The target was the bacterial Phage tail protein X.

Target sequence: MSVMYRTKQADVLDAVVFKYYDGQPGALEQVLDANKGIADYGAILPAGVEIDFPELPKPSVKESVRLW

Starting antibody Fv, numbered sequentially along each chain: VH: EVQLVESGGGLVQPGGSLRLSCAASGFTFSKYIMNWVRQAPGKGLEWVGEIESEGSTTTTHYAESVKGRFTISRDDSKNSLYLQMNSLKTEDTAVYYCARDRLKDFYFFVKGGTRGPWGQGTTVTVSS VL: DIVMTQTPLSLSVTPGQPASISCKSSQSLLYDDIPYYLNWVLQKPGQSPQRLIYEASRRASGVPDRFSGSGSGTDFTLKISRVEAEDVGVYYCMQNLEPLTFGQGTKLEIK

Backbone model:
């Protein structure tokens, strides 16, 4: 099961990814891995492209509980 | 796998109160608008209300038939949805379903989504 | 509120024959570049509702291709090309452009 995003004209993928995942590190790489060929559209996406937004691994315990 | 499990139904007298719960799993609960839907015996589906999260706040909307008597809340840290029902009437007798709606942003959707973004329901009977 | 009107309210079909259910909304279910917020939901006897069709014409996972949805704006149709015994139940159209509203339901039976 996956959440899909249908692009608007002139969407920038990393901006949409950043907003959806609340800035979680590695999110863009995971989206690119789940969507082979998405890079062929270039930096600015046309409208109507359907992109898989996978469930990400939770931040590591080290990162999520790090005090220093 | 998406799961929604309602609980808290029972028999209650008119004028009484009851609190329903819905436990969610298998999706990022905080991203979705959540709904309560009910079905009176032998009748169709009726929307009760919705709730969405935005940061630390929530926004709710209610059907006119329950407004002022029912309160929807959610706890995103526990993946839980609640329905507080006060001043219950006999016409509130129904099976109550927890239902996952769409994401807030219209450009997001669930492809091949489950046929059951609905729980199994919990029965509320309001009777003298 | 967006009012959803279904016809017929009851349908009795010989197995293997087609079935068609109409749903009309009181206002357009189009929003910007998103096609349609019209869903079809089936409630089989003794079960909770399950989604068959979303975005007017897309089948949910596991739904047979004999189910098809169509329509635009305010007029929508669900078709079953060949009804099978497992298709019995109550069919609802539902919109989620605004707070959810449902049609009255169409009970499908096998004759």
């Amino acid at each position: 099961m996956s959440v899909m995003y249908r692009t608007k004209q002139a969407d920038v993928l990393d901006a949409v990814v950043f907003k959806y995942y609340d800035g979680q590190p590695g999110a863009l790489e995971q989206v690119l891995d789940a969507n082979k060929g998405i890079a062929d559209y270039g930096a600015i996406l046309p409208a109507g492209v359907e992109i898989d937004f996978p469930e990400l691994p939770k931040p590591s315990v080290k990162e999520s509980v790090r005090l220093w | 796998e998406v799961q929604l499990v309602e609980s808290g139904g029972g028999l209650v007298q008119p004028g009484g109160s009851l609190r329903l719960s819905c436990a969610a799993s298998g999706f990022t609960f905080s991203k979705y608008i959540m709904n309560w839907v009910r079905q009176a015996p032998g009748k169709g589906l009726e929307w009760v209300g919705e709730i969405e999260s935005e940061g630390s706040t929530t926004t709710t909307h209610y059907a006119e038939s329950v407004k002022g008597r029912f309160t929807i809340s959610r706890d995103d840290s526990k993946n839980s949805l609640y329905l507080q029902m006060n001043s219950l009437k006999t016409e509130d007798t129904a099976v109550y379903y927890c239902a996952r709606d769409r994401l807030k942003d219209f450009y997001f959707f669930v492809k091949g989504g489950t046929r059951g973004p609905w729980g199994q329901g919990t029965t509320v009977t309001v009777s003298s | 509120d967006i009012v959803m009107t279904q016809t017929p309210l009851s349908l009795s079909v010989t197995p293997g024959q087609p079935a068609s259910i109409s749903c009309k909304s009181s206002q357009s279910l189009l929003y910007d570049d998103i096609p349609y917020y019209l869903n079809w939901v089936l409630q089989k006897p003794g079960q909770s509702p399950q989604r068959l069709i979303y975005e007017a014409s897309r089948r949910a996972s596991g739904v047979p291709d004999r189910f098809s949805g169509s329509g635009s704006g305010t007029d929508f149709t669900l078709k079953i090309s060949r009804v099978e015994a497992e298709d019995v139940g109550v069919y609802y159209c539902m919109q989620n452009l605004e707070p959810l509203t449902f049609g009255q339901g169409t009970k499908l039976e096998i004759k």

All structures and binding outcomes described here were computed, and none was measured by experiment.

The first candidate combined VH Y107→F and V110→G in CDR-H3. Y107 had rested against target Y5, R6 and K8, its backbone hydrogen-bonded to that of R6, while V110 had grazed target S2. Computed against the starting design, the pair was strongly negative for binding. No reliable bound arrangement emerged. The missing hydroxyl or a loop loosened by glycine could have been responsible.

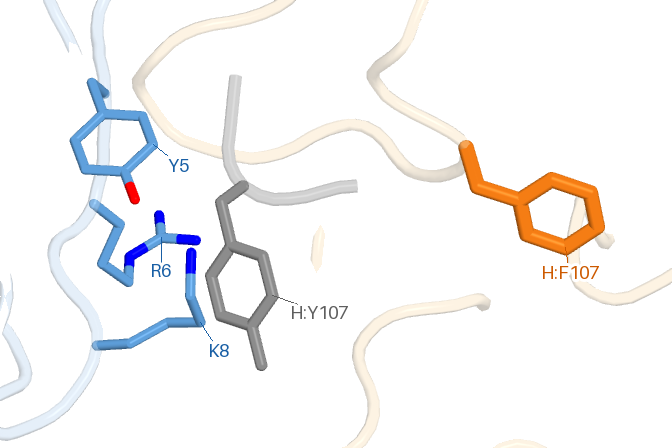
VH Y107→F overlaid on the earlier pose near target Y5, R6 and K8, with the old side chain gray, the new one orange and target residues blue. Dashes in these pictures mark polar contacts in a single prediction; the discussion ignores those that don't recur across predictions.

VH Y107→H put a smaller, more polar ring in the same place beside target Y5, R6 and K8. The predicted interface became stronger, and this candidate became the working design. Histidine kept the same neighbors and the backbone bond to target R6, so the contacts did not explain the gain.

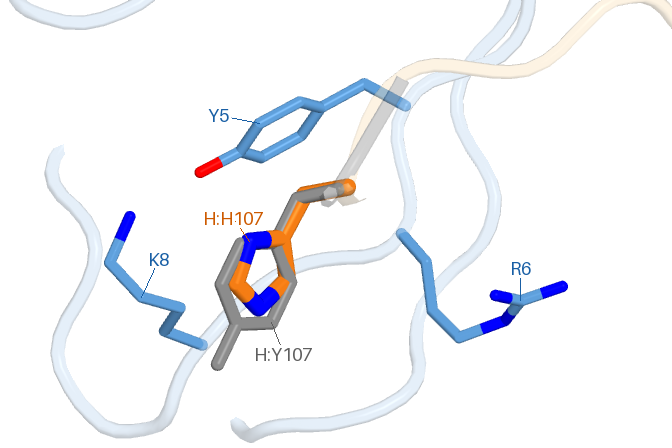
VH Y107→H beside target Y5, R6 and K8.

In CDR-H1, VH T28→L was paired with K31→M. T28 had lightly touched target E55. K31 had lain against target Y20, hydrogen-bonded to its backbone and formed a salt bridge with target D22. Modelled engagement of the target waned sharply, and the Fv could not be placed with confidence. Loss of the lysine's charge was a plausible cause, although its effect was not separated from that of the leucine.

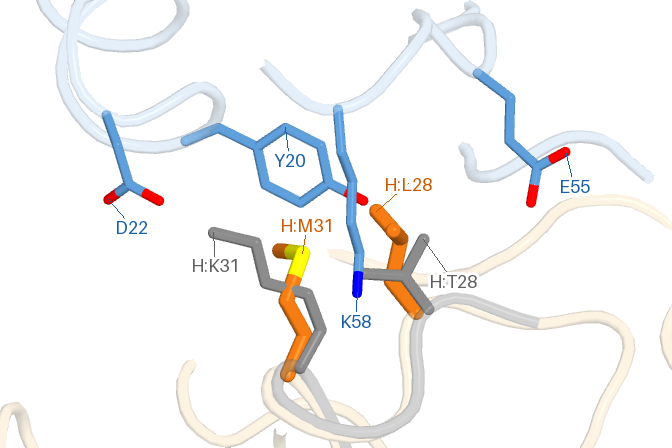
VH T28→L and K31→M overlaid on the earlier pose, with target Y20, D22, E55 and K58.

VH F108→W enlarged a CDR-H3 ring that had nestled among target V3, Y5, Y20 and F53. The model suggested that this left affinity far lower than before. Tryptophan kept those neighbors and reached target V16, and VH H107 gained a hydrogen bond to the backbone of target R6. The added contacts did not account for the loss, though the bulkier indole may have fitted this hydrophobic pocket awkwardly.

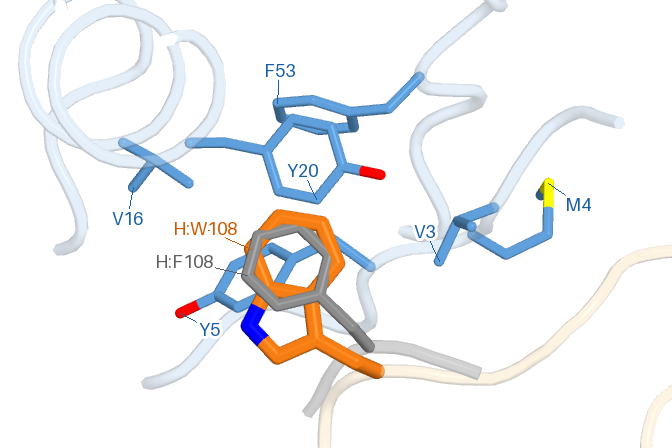
VH F108→W among target V3, Y5, V16, Y20 and F53.

VH D105→E lengthened an acidic CDR-H3 residue that had only brushed target Y5. Against the working design, the computed effect on binding was heavily negative. No dependable complex was obtained. Since the charge was unchanged and the original contact marginal, the shorter aspartate may have mattered to the shape of the loop.

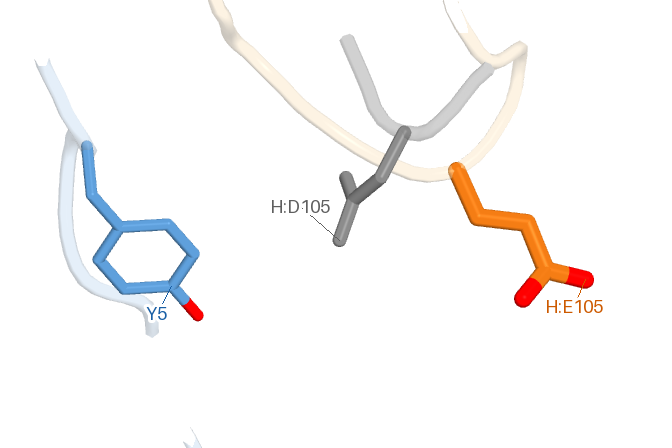
VH D105→E overlaid on the earlier pose beside target Y5.

VH V110→N placed a polar amide where valine had skimmed target M1 and S2. Under this mutation, the predicted interface became much weaker, and its geometry was uncertain. Valine favors an extended backbone, so it may have helped hold its neighbors, VH F109 and K111, in position to pair with the target's first strand.

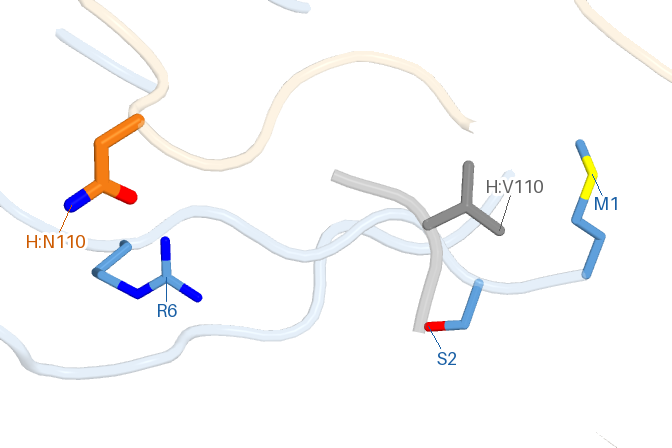
VH V110→N overlaid on the earlier pose, with target M1, S2 and R6.

The next candidate carried VH F108→V and K111→Q. F108 had occupied the pocket lined by target V3, Y5, Y20 and F53, while K111 had leaned on target M4 and shared a backbone hydrogen bond with S2. Predicted engagement fell steeply, leaving no trustworthy pose. Glutamine could in principle keep a backbone bond, which made the lost ring the likelier cause, but the pair alone could not establish that.

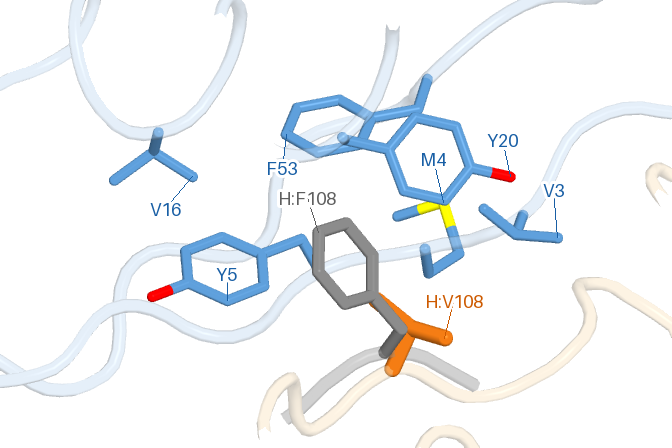
VH F108→V with target V3, M4, Y5, V16, Y20 and F53.

VH F27→V in CDR-H1 was combined with VH F109→T in CDR-H3. F27 had made no lasting contact with the target, whereas F109 had lain across target M4, R6 and E50 and paired with the backbone of M4. The model put affinity far below that of the working design and gave no convincing complex. Threonine probably covered less of the strand surface, and the valine may also have disturbed the fold of CDR-H1.

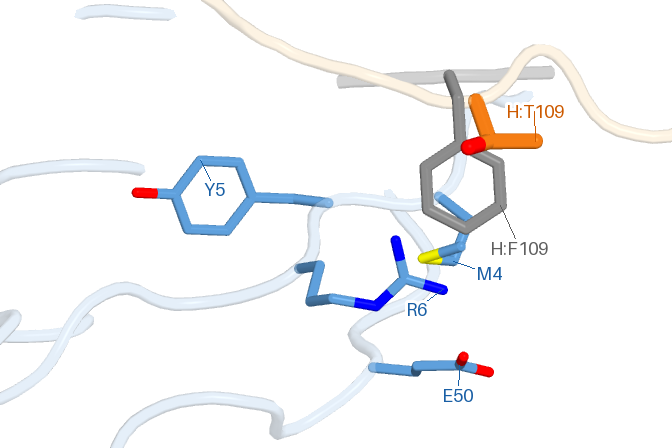
VH F109→T beside target M4, Y5, R6 and E50.

VH F108→R came together with VL I34→G in CDR-L1. The phenylalanine had sat in the target's hydrophobic pocket, and the isoleucine had just reached target R6. The computed result was strongly unfavorable for binding, with no well-defined placement of the Fv. Burying a charge among nonpolar groups would probably have been costly, although the glycine could have contributed too.

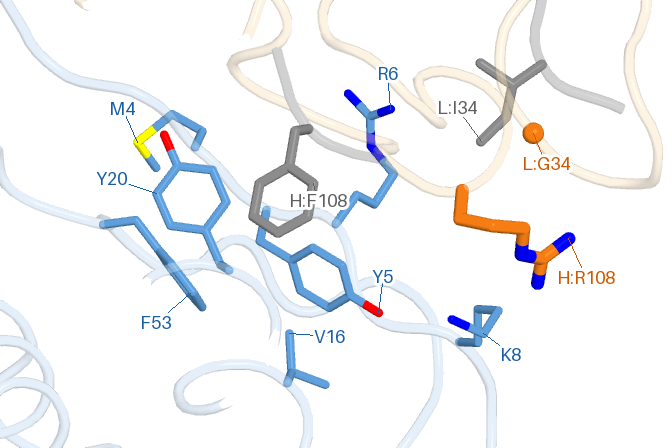
VH F108→R and VL I34→G overlaid on the earlier pose, with target Y5, R6, Y20 and F53.

Another candidate joined VH F108→Y to VH T114→I. Within CDR-H3, F108 had contacted target V3, Y5, Y20 and F53, and T114 had rested on target M1. The modelled interface became far weaker, and the new contacts could not be assigned. A hydroxyl had been added at the pocket position and another removed farther along the loop, and either change might have been poorly accommodated.

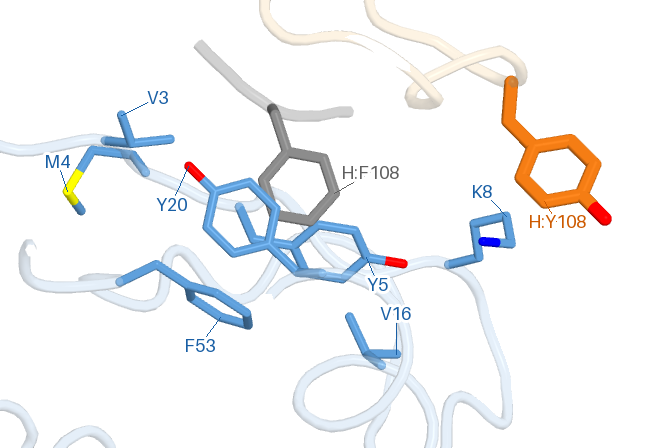
VH F108→Y overlaid on the earlier pose among target V3, Y5, V16, Y20 and F53.

VH G26→R in CDR-H1 was tried with VH F109→D. G26 had made only glancing contact with target M1, while F109 had covered target M4, R6 and E50 and shared a backbone hydrogen bond with M4. Predicted engagement of the target dropped severely, and no credible bound structure remained. Aspartate would have replaced a broad nonpolar face with a negative charge close to target E50. That may have outweighed any attraction to target R6, though the arginine's share of the loss was unknown.

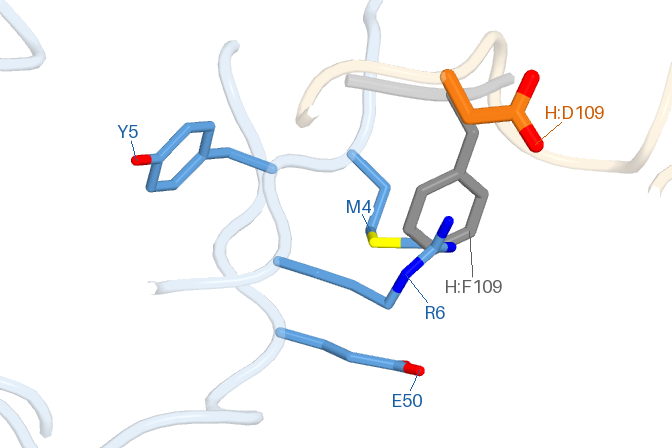
VH F109→D beside target M4, Y5, R6 and E50.

VH L103→H in CDR-H3 accompanied VL Y36→W in CDR-L1. L103 had grazed target V3 and Y20, while Y36 had pressed against target R6 and hydrogen-bonded to it. The model suggested a much lower affinity than before. H103 only skimmed target Y20, W36 had no steady partner, and VH K31 lost its salt bridge to target D22, although VH H107 gained a hydrogen bond to the backbone of target R6. The lost polar contacts offered a likely explanation without singling out either mutation.

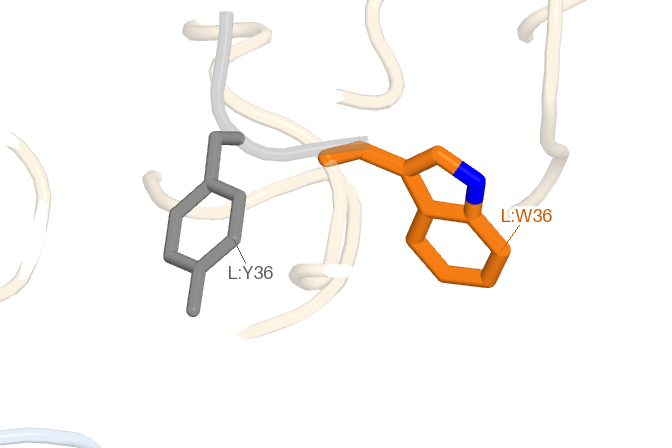
VL Y36→W, with the earlier binder overlaid on the new pose and no target residue near enough to be drawn.

VH F108→M substituted a flexible, nonpolar chain for the ring lodged among target V3, Y5, Y20 and F53. Computed against the working design, the mutation was strongly negative for binding. Methionine still met target Y5, Y20 and F53 but lost V3, and VH H107 again gained a hydrogen bond to the backbone of target R6. Hydrophobicity alone seemed insufficient for a pocket whose aromatic walls probably suited a rigid, flat partner.

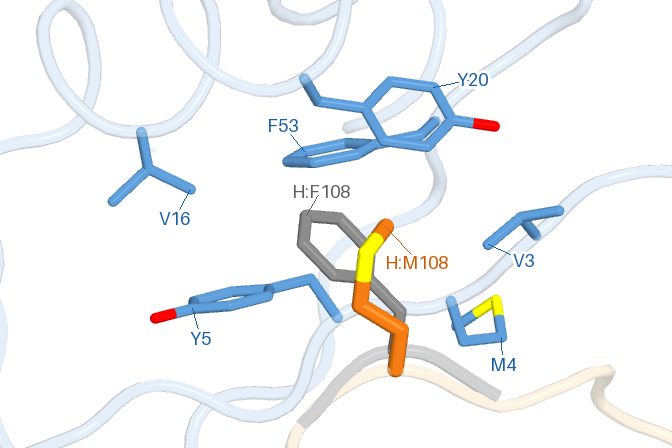
VH F108→M with target V3, Y5, V16, Y20 and F53.

VH F108→V, this time alone, put a short branched side chain in place of the same pocket-filling ring. The predicted interface became far weaker, and the position of the Fv was unresolved. Valine was probably too small to span the space between target Y5, Y20 and F53. This mutation was therefore enough to produce a large loss without its earlier companion, VH K111→Q.

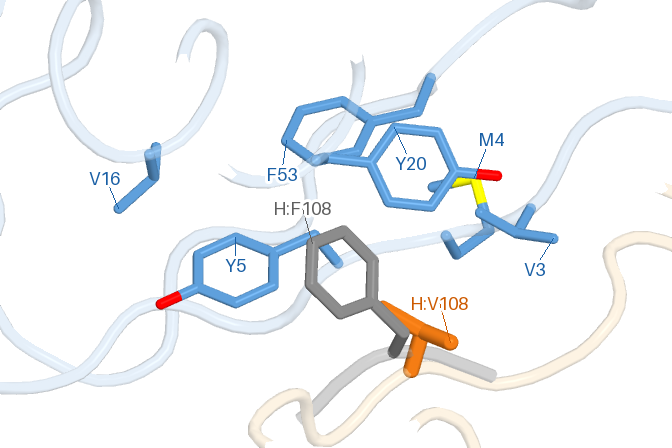
VH F108→V near target V3, M4, Y5, V16, Y20 and F53.

VH G113→E added an acidic side chain at a CDR-H3 position that had made no consistent contact with the target. Modelled engagement intensified, and the mutation joined VH H107 in the working design. Glutamate only brushed target M1, and H107 no longer rested against target R6, so the contacts gave little explanation. Replacing a flexible glycine may have steadied the loop.

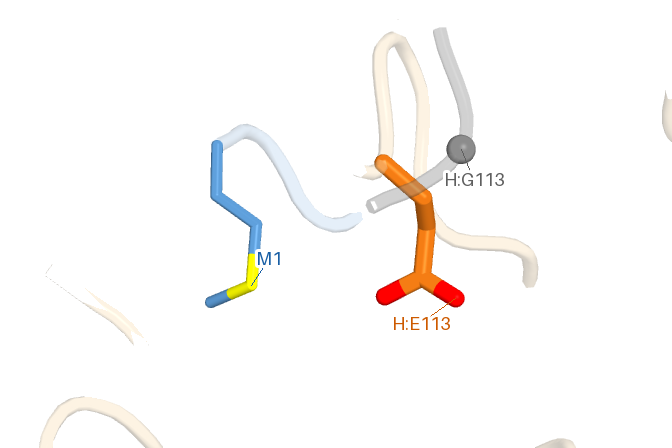
VH G113→E beside target M1.

VH H107→Y, a return to the starting residue, was combined with VL I34→Q. H107 had lain against target Y5 and K8, with both its backbone and its side chain hydrogen-bonded to the backbone of R6, while I34 had scarcely reached that arginine. The model suggested that the pair left affinity higher than before, and both mutations entered the working design. Tyrosine kept the packing and the backbone pairing but lacked histidine's extra bond, whereas glutamine now lay against target R6 and hydrogen-bonded to it. An amide plausibly suited the arginine better than a hydrocarbon had, although neither mutation was tested alone in this background.

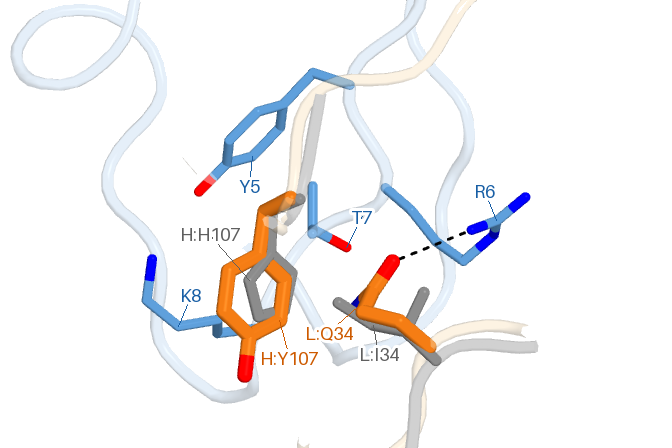
VH H107→Y and VL I34→Q with target Y5, R6, T7 and K8.

VH F108→Y, now on its own, added a hydroxyl to a ring that in the working design had touched target Y5, V16, Y20 and F53. The computed effect was negative for binding. Tyrosine retained target Y5, Y20 and F53 but lost V16. The hydroxyl may have been hard to bury, shifting the ring away from that nonpolar part of the pocket.

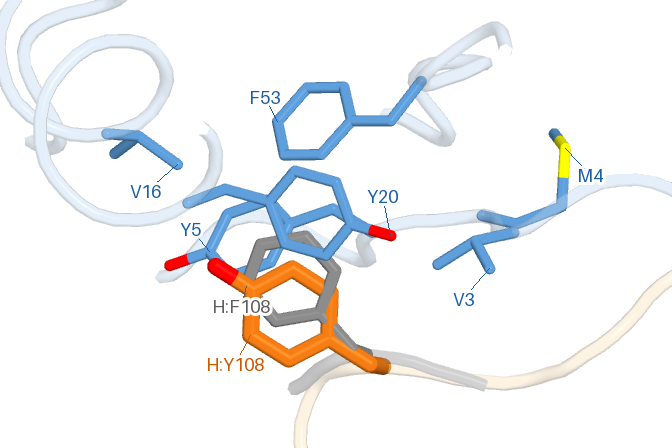
VH F108→Y with target V3, Y5, V16, Y20 and F53.

VH K31→D reversed the charge of the residue that had bridged to target D22, leaned on Y20 and hydrogen-bonded to its backbone. Under this mutation, the predicted interface became much weaker. Aspartate found no lasting partner, and VH T28 lost its hydrogen bond to target E55, although VL E55 gained a salt bridge to target R6. A short acidic side chain could not replace the lysine's bonds and was probably repelled by target D22.

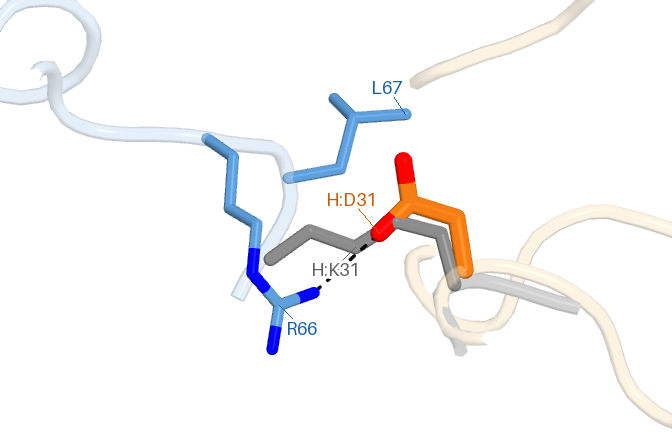
VH K31→D, with the earlier binder overlaid on the new pose and target R66 and L67 drawn.

The best design overall carried VH G113→E and VL I34→Q, with VH position 107 back at its original tyrosine. Its predicted binding ranked far above that of the starting Fv, and its interface was modelled with confidence.

Final sequence: VH: EVQLVESGGGLVQPGGSLRLSCAASGFTFSKYIMNWVRQAPGKGLEWVGEIESEGSTTTTHYAESVKGRFTISRDDSKNSLYLQMNSLKTEDTAVYYCARDRLKDFYFFVKGETRGPWGQGTTVTVSS VL: DIVMTQTPLSLSVTPGQPASISCKSSQSLLYDDQPYYLNWVLQKPGQSPQRLIYEASRRASGVPDRFSGSGSGTDFTLKISRVEAEDVGVYYCMQNLEPLTFGQGTKLEIK

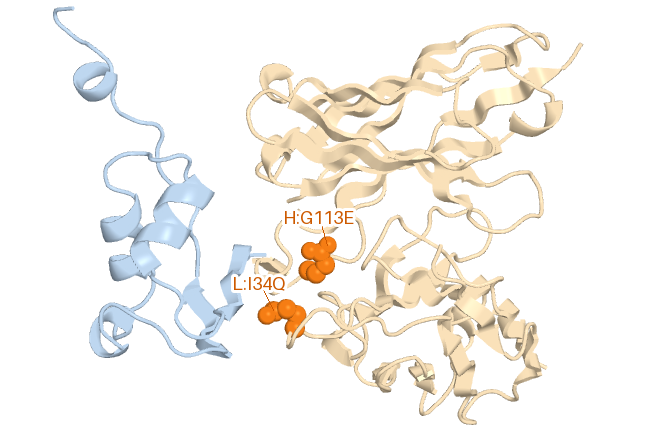
The whole final complex, with the target pale blue, the binder pale orange and the side chains that differ from the start, VH E113 and VL Q34, as orange spheres.

Taken together, the predictions favored a CDR-H3 that ran alongside the target's first strand, with the backbones of VH 107, 109 and 111 paired to target R6, M4 and S2. At its center they favored phenylalanine at VH 108, seated among target Y5, V16, Y20 and F53. Tryptophan, methionine, valine and tyrosine each did worse there as single mutations. VH 107 accepted a polar ring, tyrosine or histidine, against target Y5 and K8. Phenylalanine appeared preferable at VH 109, over target M4, R6 and E50, though its replacements were tested only in pairs.

Around this core, the predictions favored lysine at VH 31 opposite target Y20 and D22, glutamate over glycine at VH 113 and, on the evidence of a paired change, a hydrogen-bonding glutamine at VL 34 beside target R6. They disfavored resizing the pocket ring or making it polar, placing an acid opposite target D22, and treating VH D105 and V110 as freely replaceable because their contacts were slight.